Antibody recognition of a PepSY domain-containing protein

An acidic, largely polar surface is difficult to bind, because its groups are already well served by water and need new partners when buried. The site on this PepSY domain-containing protein from Planctomycetia poses that problem with a helix rich in carboxylates and the loop that follows it.

Target sequence: MESSETIRAHAIDFFLENGADPTAGMQEVIVLADGCYSGRRFFCAELQVAWNPQTGILSLIDDKAETTEISINDEDPTANAA

Starting antibody Fv: VH: QVQLQESGPGLVKPSETLSLTCTVSGFTSDKFVIHWVRQAPGKGLEWLGVINSNGVAFYNTPFTSRLTISVDTSKNQFSLKLSSVTAADTAVYYCARSKRGAFDHWGQGTLVTVSS VL: EIVLTQSPDFQSVTPKEKVTITCRASQSVYDRLHWYQQKPDQSPKLLIKHVSTLQSGIPSRFSGSGSGTDFTLTINSLEAEDAATYYCQQGLSLPSTFGQGTKLEIK

The two are predicted to dock like this:
């Protein structure tokens, strides 16, 4: 099972790499959709990381609202594109 | 091309402060993370600390009382100061860039010898 | 602090042979395990990130495997230029830590 510790490590890396301080104010919340667990969101400064366990996609949202998606269950999400 | 280069004095007297600079170039973003790692002669790698471009820093536990890492973004320079040095601080000092916890670019290293 | 223990500390190897180096973590590091090569008087060079992803420009004879606490670096057909010291590193938590190193020499 993908652990919350791995997802949190990704969030901390993203926040540090984008100039934020995850020790000073990182917030972690559980997301519900229609009362069912739907993932996690991490907030630090104006940055956000969103985890969707059903798709295995981690969304990294920077301070310019640009989003990078990473597939946690697939190390190369473009491997089938060729 | 990302490049990192360490500079500083090669010789420091015991009890004094070791001061090093890492000059970076070739970054396409103004947001990045730099680590300091050292290697005593004939020994392994020892992680010292990390800093981002906004000056947020974290230090390895044994060094929290003696180590300061800082950044001057106008000069693309990162600084390391280690106070109260002894012979045990003799090492090659590296700066390195990280992405997702891996160090993908390293400086050439600079040897600092602590000796009277 | 997560301790990484490499094995062996030293190995003298004949060219063209397969070399295996192991790294064991004191607790799970998931896939946050990376490998470096360091030749004498040179900086470390990243070989493999996140267990098995080969860095650009690294020969395909290098590969990595493992998960959790047990990881392996493999050189399938050793070349003379592969004589170096190899380190594993965990990037899961701060402080980041390195294994003690494995020195490979050519017979």
């Amino acid at each position: 099972m993908e652990s919350s510790e791995t997802i949190r490590a990704h969030a901390i890396d993203f926040f540090l790499e984008n100039g934020a301080d995850p020790t000073a104010g990182m917030q972690e919340v559980i997301v519900l959709a229609d009362g069912c667990y739907s993932g996690r969101r991490f907030f630090c400064a104006e940055l956000q990381v969103a985890w969707n366990p059903q798709t295995g996609i981690l969304s990294l949202i920077d301070d310019k609202a640009e989003t990078t998606e990473i597939s946690i269950n697939d190390e190369d999400p473009t491997a089938n594109a060729a | 091309q990302v490049q990192l280069q360490e500079s500083g004095p090669g010789l420091v007297k015991p009890s004094e402060t070791l001061s090093l600079t890492c000059t970076v170039s070739g970054f396409t973003s103004d947001k990045f993370v730099i680590h300091w790692v050292r290697q005593a002669p004939g020994k392994g790698l020892e992680w010292l600390g990390v800093i981002n471009s906004n000056g947020v820093a974290f230090y390895n536990t044994p060094f929290t009382s003696r180590l300061t890492i800082s950044v001057d973004t106008s000069k693309n320079q990162f600084s390391l100061k280690l106070s109260s040095v002894t012979a045990a601080d003799t090492a090659v000092y590296y700066c390195a860039r990280s992405k997702r916890g891996a160090f993908d670019h390293w400086g050439q290293g600079t040897l600092v010898t602590v000796s009277s | 602090e997560i301790v990484l223990t490499q094995s062996p500390d030293f190995q003298s190897v004949t060219p063209k042979e397969k070399v295996t180096i192991t790294c064991r973590a004191s607790q799970s590091v998931y896939d946050r395990l990376h490998w470096y090569q360091q030749k004498p008087d040179q900086s470390p060079k990243l070989l493999i990130k996140h267990v098995s992803t080969l860095q650009s420009g690294i020969p395909s004879r290098f590969s990595g495997s493992g998960s959790g606490t047990d990881f392996t670096l493999t050189i399938n057909s050793l070349e003379a230029e592969d004589a170096a010291t190899y380190y594993c590193q965990q990037g899961l938590s701060l402080p980041s830590t390195f294994g003690q190193g494995t020195k490979l020499e050519i017979k």

Residues are numbered sequentially along each chain, without an antibody numbering scheme. All structures and binding effects here are computed rather than measured, and may be mistaken. Each variant is compared with its parent, the best design up to that point.

1. For the heavy-chain V to W variant at position 33, the predicted strength of binding shrinks sharply. In the parent, this CDR-H1 valine rests against L16 and E17 of the target helix. With tryptophan, no reliable bound arrangement emerges, which suggests that the indole is too large for the space.

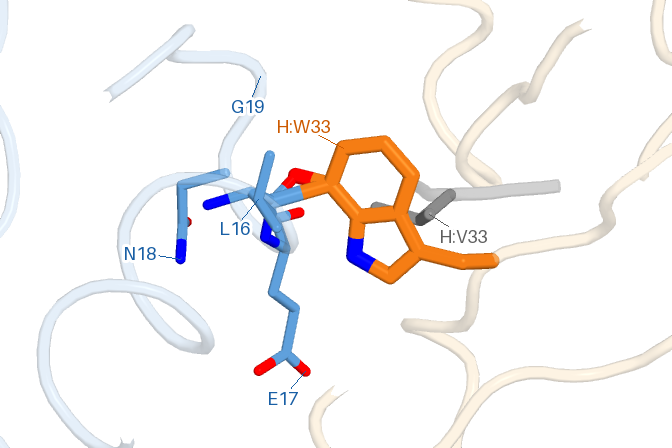
Heavy-chain V to W at position 33, with the old side chain in gray, the new one in orange and target L16, E17, N18 and G19 in blue. Here and below, any dashes link polar atoms that lie close in one sampled model; the text counts only contacts that most of the models share.

2. According to the prediction, heavy-chain V to A at position 33 makes the binder better at holding the target. Alanine gives up target L16 but still touches E17, which gains hydrogen bonds from heavy-chain S98 and the G101 backbone. Heavy-chain R100 also meets target I70. The smaller side chain probably lets CDR-H3 settle around the glutamate. This variant becomes the parent.

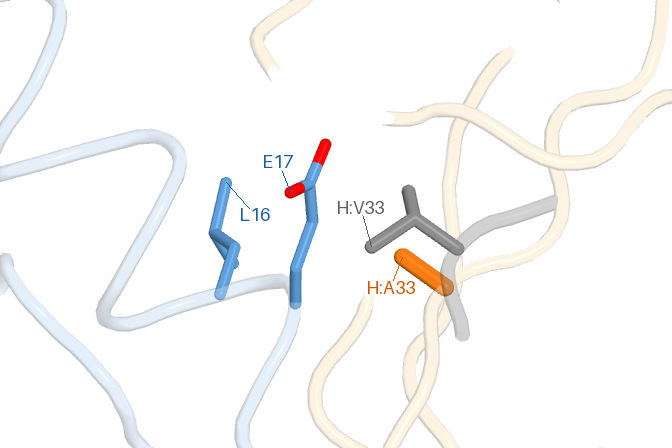
Heavy-chain V to A at position 33, beside target L16 and E17.

3. Incorporating heavy-chain G to T at position 101 is expected to reduce affinity greatly. The backbone of this CDR-H3 glycine hydrogen-bonds to target D13 and E17, whereas the variant cannot be placed with confidence. A branched side chain may crowd that close approach or distort the loop.

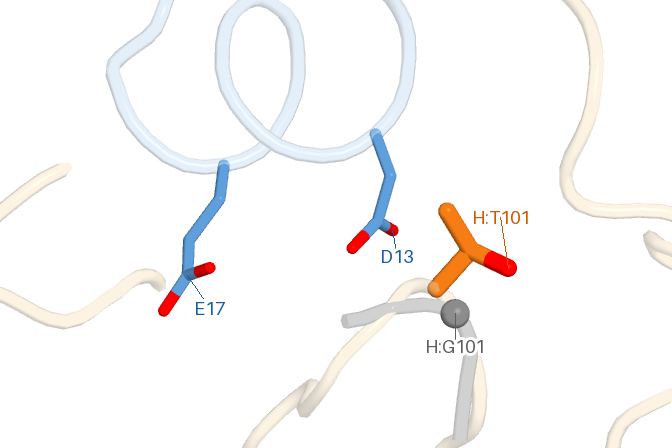
Heavy-chain G to T at position 101, with target D13 and E17.

4. For the light-chain D to N variant at position 31, the computed strength of binding persists. The CDR-L1 aspartate only grazes target T6, H10 and I72, and asparagine only grazes S71. Neither appears to contribute much, and the parent is kept.

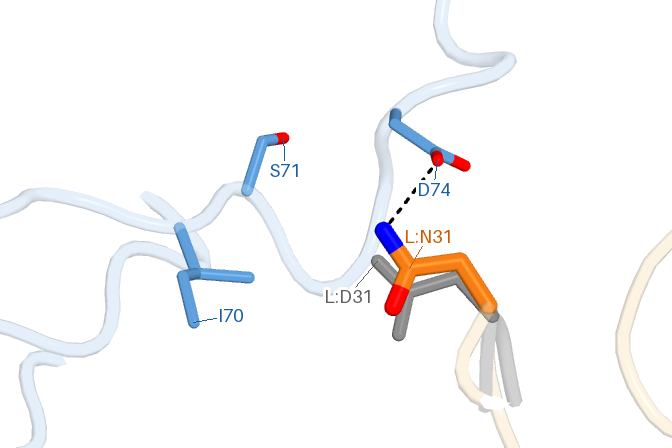
Light-chain D to N at position 31 near target I70, S71 and D74, with the parent laid onto the variant's pose.

5. Heavy-chain F to Y at position 32 leaves the modelled binder no better or worse at holding the target. Both residues form a backbone-to-backbone hydrogen bond with target E17, an interaction that does not involve the added hydroxyl. Phenylalanine stays.

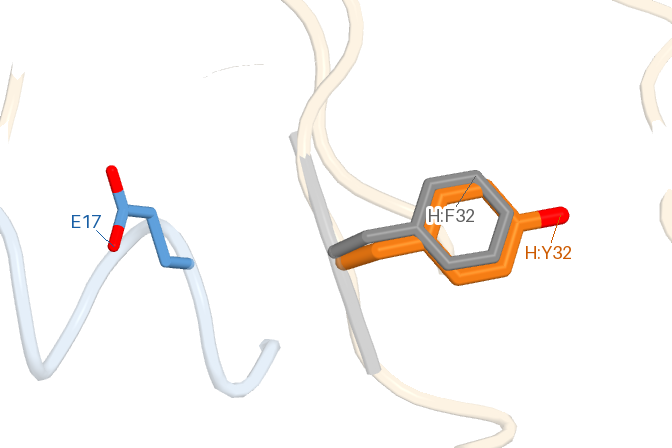
Heavy-chain F to Y at position 32, beside target E17.

6. Incorporating heavy-chain A to H at position 33 is predicted to reduce affinity severely. Alanine fits against target E17, but histidine yields no dependable complex. As with tryptophan, a ring seems to need more room than this position offers.

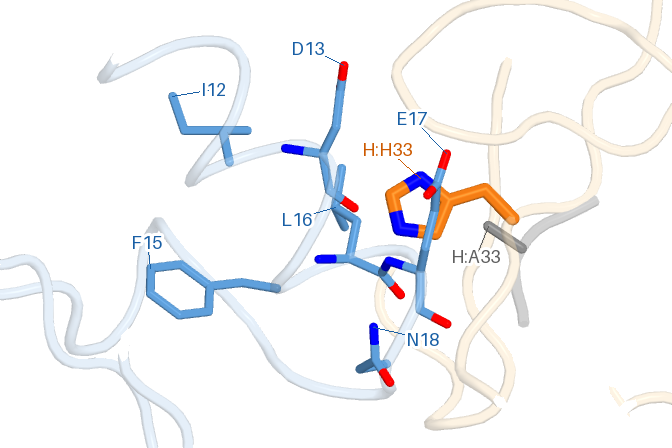
Heavy-chain A to H at position 33, laid onto the parent's pose near target D13, L16, E17 and N18.

7. For the heavy-chain G to D variant at position 101, the expected strength of binding falls steeply. No convincing pose remains to support the backbone bonds to target D13 and E17. Repulsion from these carboxylates is plausible, but neutral threonine also fares badly, so simply adding a side chain may be the shared difficulty.

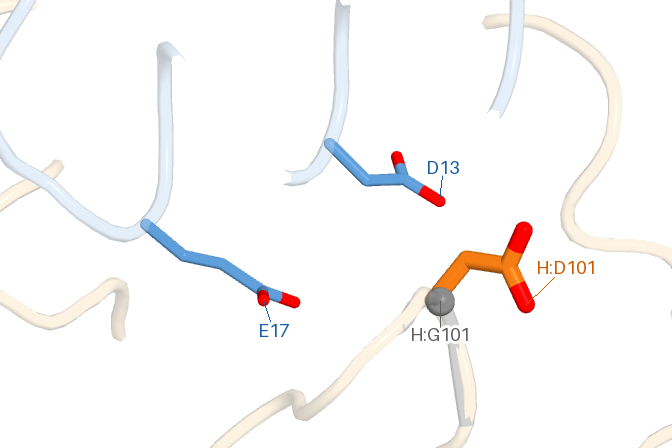
Heavy-chain G to D at position 101, laid onto the parent's pose beside target D13 and E17.

8. According to the prediction, heavy-chain K to T at position 31 makes little difference to the binder's hold. Lysine lies against target N18, and threonine against both N18 and G19. The positive charge seems dispensable here, but the wider contact brings no evident advantage, so the parent stands.

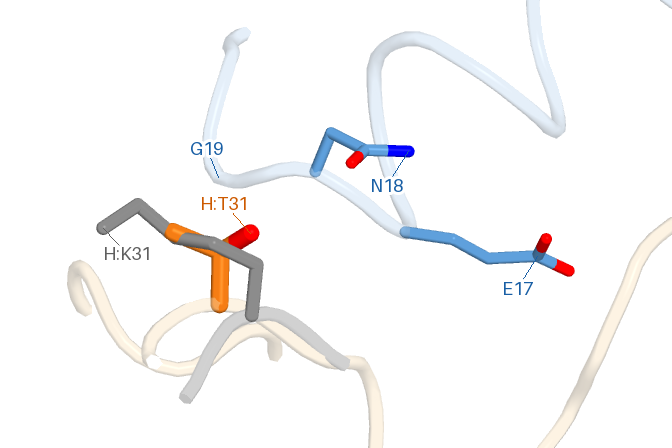
Heavy-chain K to T at position 31, with target E17, N18 and G19.

9. Incorporating heavy-chain S to K at position 98 lowers the computed affinity. Serine's hydrogen bond to target E17 gives way to a salt bridge with D13. The pose shifts, and the backbones of heavy-chain R100 and G101 also lose their bonds to E17. The new charge pair apparently cannot repay the loss of that network.

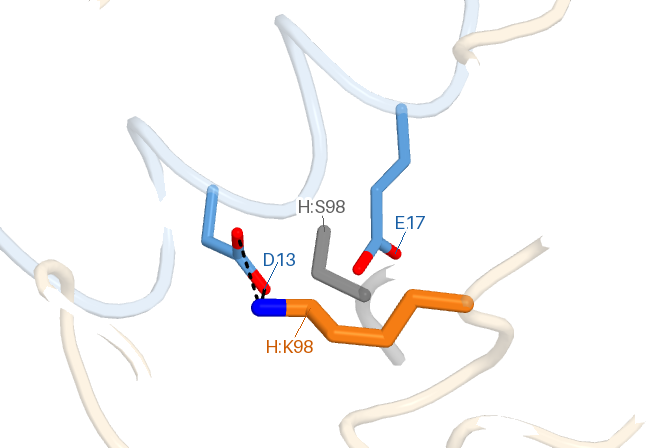
Heavy-chain S to K at position 98, with target D13 and E17.

10. For the heavy-chain F to Y variant at position 58, the predicted strength of binding holds steady. This CDR-H2 phenylalanine lies against target L16 and T23, while tyrosine retains only T23. Either aromatic ring seems adequate, and the substitution is not carried forward.

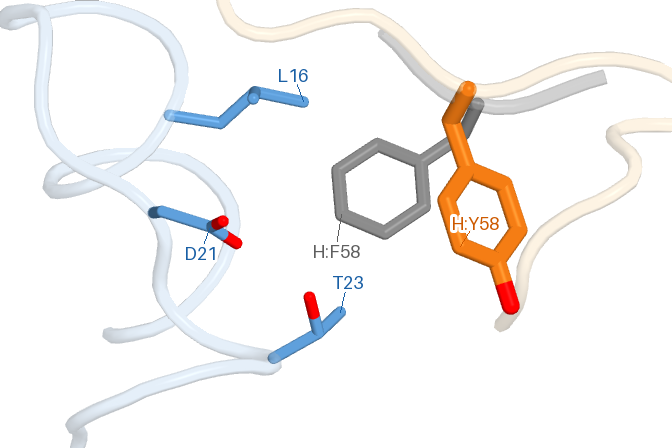
Heavy-chain F to Y at position 58, near target L16, D21 and T23.

11. As modelled, light-chain S to I at position 52 neither tightens nor loosens the binder's hold. The CDR-L2 serine merely brushes target E75, and isoleucine finds no lasting partner, as befits a peripheral position. The parent is unchanged.

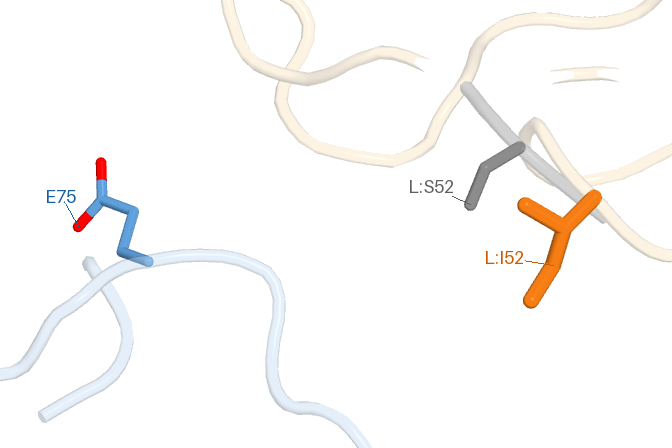
Light-chain S to I at position 52, with target E75.

12. Incorporating heavy-chain R to H at position 100 is expected to boost affinity. The backbone hydrogen bond to target E17 survives, but the contact with target I70 disappears, as does the bond from heavy-chain G101 to target D13. These losses do not explain the improvement. The variant, carrying heavy-chain A33 and H100, becomes the parent.

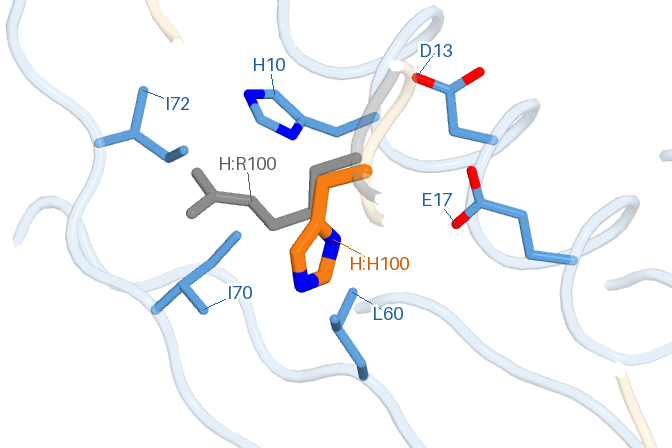
Heavy-chain R to H at position 100, among target H10, D13, E17, L60, I70 and I72.

13. For the light-chain R to N variant at position 32, the modelled strength of binding shrinks drastically. Arginine lies along target A9 and H10, hydrogen-bonds to H10 and forms a salt bridge with D13. Asparagine gives no trustworthy complex, probably because it has neither the reach nor the charge for this role.

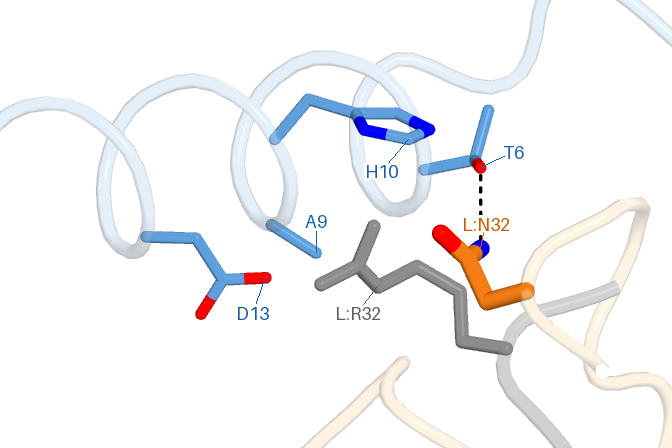
Light-chain R to N at position 32, with target T6, A9, H10 and D13.

14. According to the prediction, heavy-chain V to T at position 56 makes the binder much worse at holding the target. The CDR-H2 valine sits against D21 in the target loop, and the variant has no well-defined pose. Since the side chains are similar in size, the cost may lie in burying a hydroxyl where a methyl was, though the contacts hardly account for so large an effect.

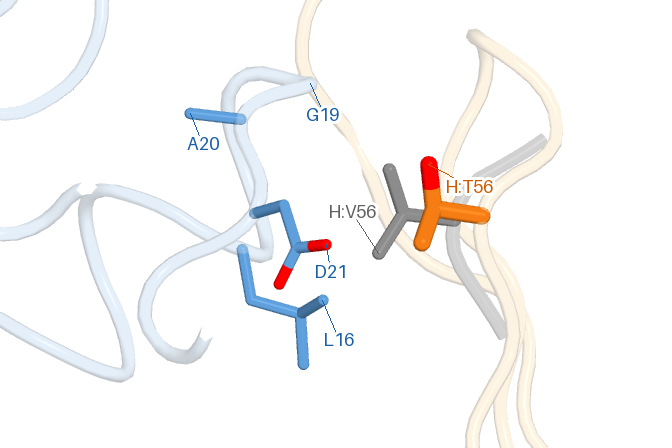
Heavy-chain V to T at position 56, laid onto the parent's pose near target L16, G19, A20 and D21.

15. Incorporating heavy-chain A to V at position 33 is predicted to reduce affinity greatly. Valine regains target L16 and light-chain Y30 meets target S3, but heavy-chain S98 loses its bond to target E17, and light-chain D31 comes near the like charge of target E2. This reversal supports the inference from variant 2 that room around E17 matters more than extra nonpolar contact.

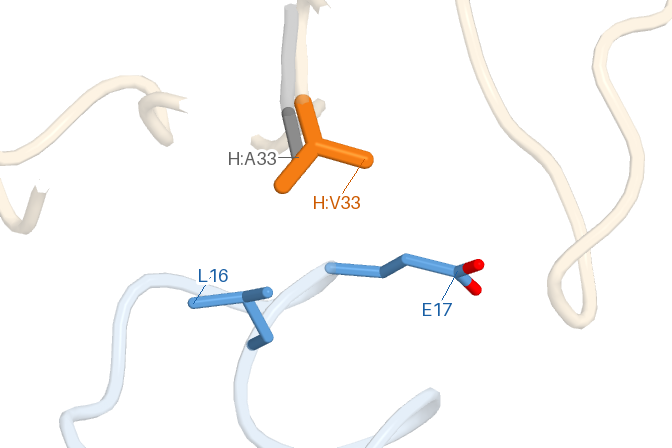
Heavy-chain A to V at position 33, beside target L16 and E17.

16. For the light-chain D to E variant at position 31, the computed strength of binding grows. Aspartate scarcely reaches target T6, whereas glutamate hydrogen-bonds to T6 and H10, and neighboring light-chain Y30 gains a bond to target E5. The charge is unchanged and the short asparagine makes no difference in variant 4, so added reach is the likely cause. This variant becomes the parent.

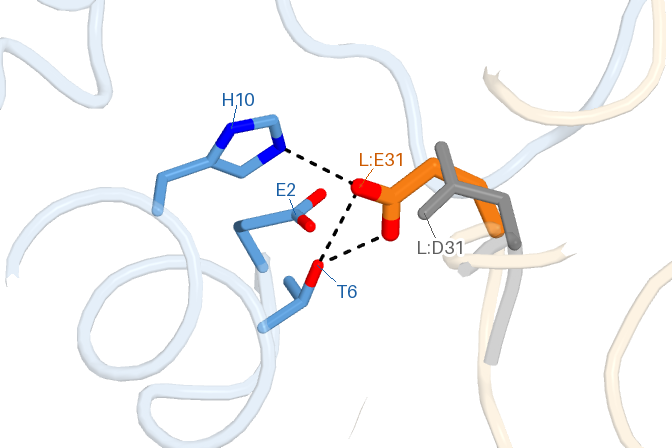
Light-chain D to E at position 31, with target E2, T6 and H10.

17. Heavy-chain S to T at position 53 is predicted to leave the binder about as good at holding the target. The CDR-H2 serine has no persistent contact, and threonine only skims target G19, apparently too lightly to matter. Serine is retained.

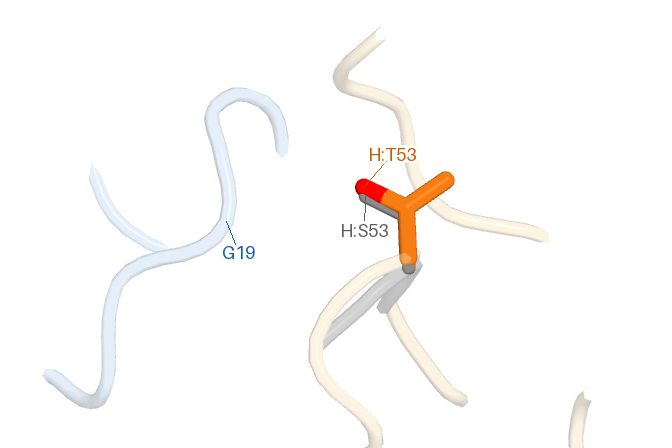
Heavy-chain S to T at position 53, near target G19.

The best design overall is variant 16, which combines heavy-chain V to A at position 33, heavy-chain R to H at position 100 and light-chain D to E at position 31. It is predicted to bind far better than the starting antibody, although confidence in its modelled interface is only moderate.

Final sequence: VH: QVQLQESGPGLVKPSETLSLTCTVSGFTSDKFAIHWVRQAPGKGLEWLGVINSNGVAFYNTPFTSRLTISVDTSKNQFSLKLSSVTAADTAVYYCARSKHGAFDHWGQGTLVTVSS VL: EIVLTQSPDFQSVTPKEKVTITCRASQSVYERLHWYQQKPDQSPKLLIKHVSTLQSGIPSRFSGSGSGTDFTLTINSLEAEDAATYYCQQGLSLPSTFGQGTKLEIK

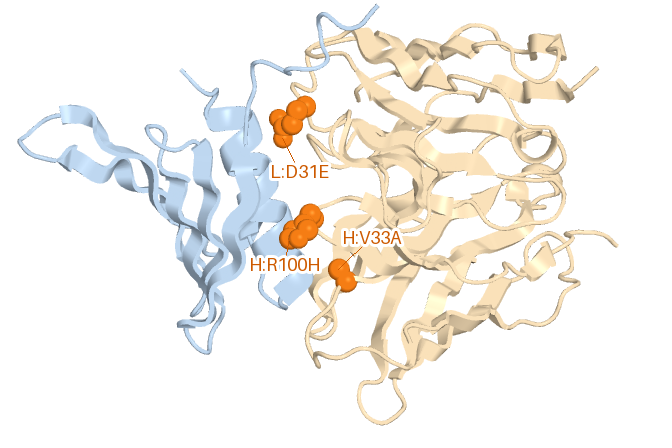
The whole final complex, with the target in pale blue, the binder in pale orange and the side chains that differ from the start as orange spheres.

The predictions favor a binder that fits closely around target E17. In the heavy chain, this means a small alanine at 33, serine at 98 and glycine at 101, with the backbones of residues 32, 100 and 101 supplying hydrogen bonds. Histidine is preferred to arginine at 100, for reasons that remain unclear. Along target L16 and the following loop, the modelled interface uses nonpolar heavy-chain V50 and V56, an aromatic ring at 58, and hydrogen bonds from N52 and N54 to the target backbone, although positions 50, 52 and 54 are untested.

In the light chain, the predictions favor long polar side chains: arginine at 32 to pair with target D13, and glutamate at 31 to reach T6 and H10, beside the Y30 that engages the target's N-terminal end. Heavy-chain positions 31, 32, 53 and 58 and light-chain position 52 tolerate the substitutions tried. The predictions argue against bulk at heavy-chain 33 or 101, a polar replacement for heavy-chain V56, the loss of light-chain R32, and a new salt bridge that comes at the expense of the hydrogen bonds to target E17.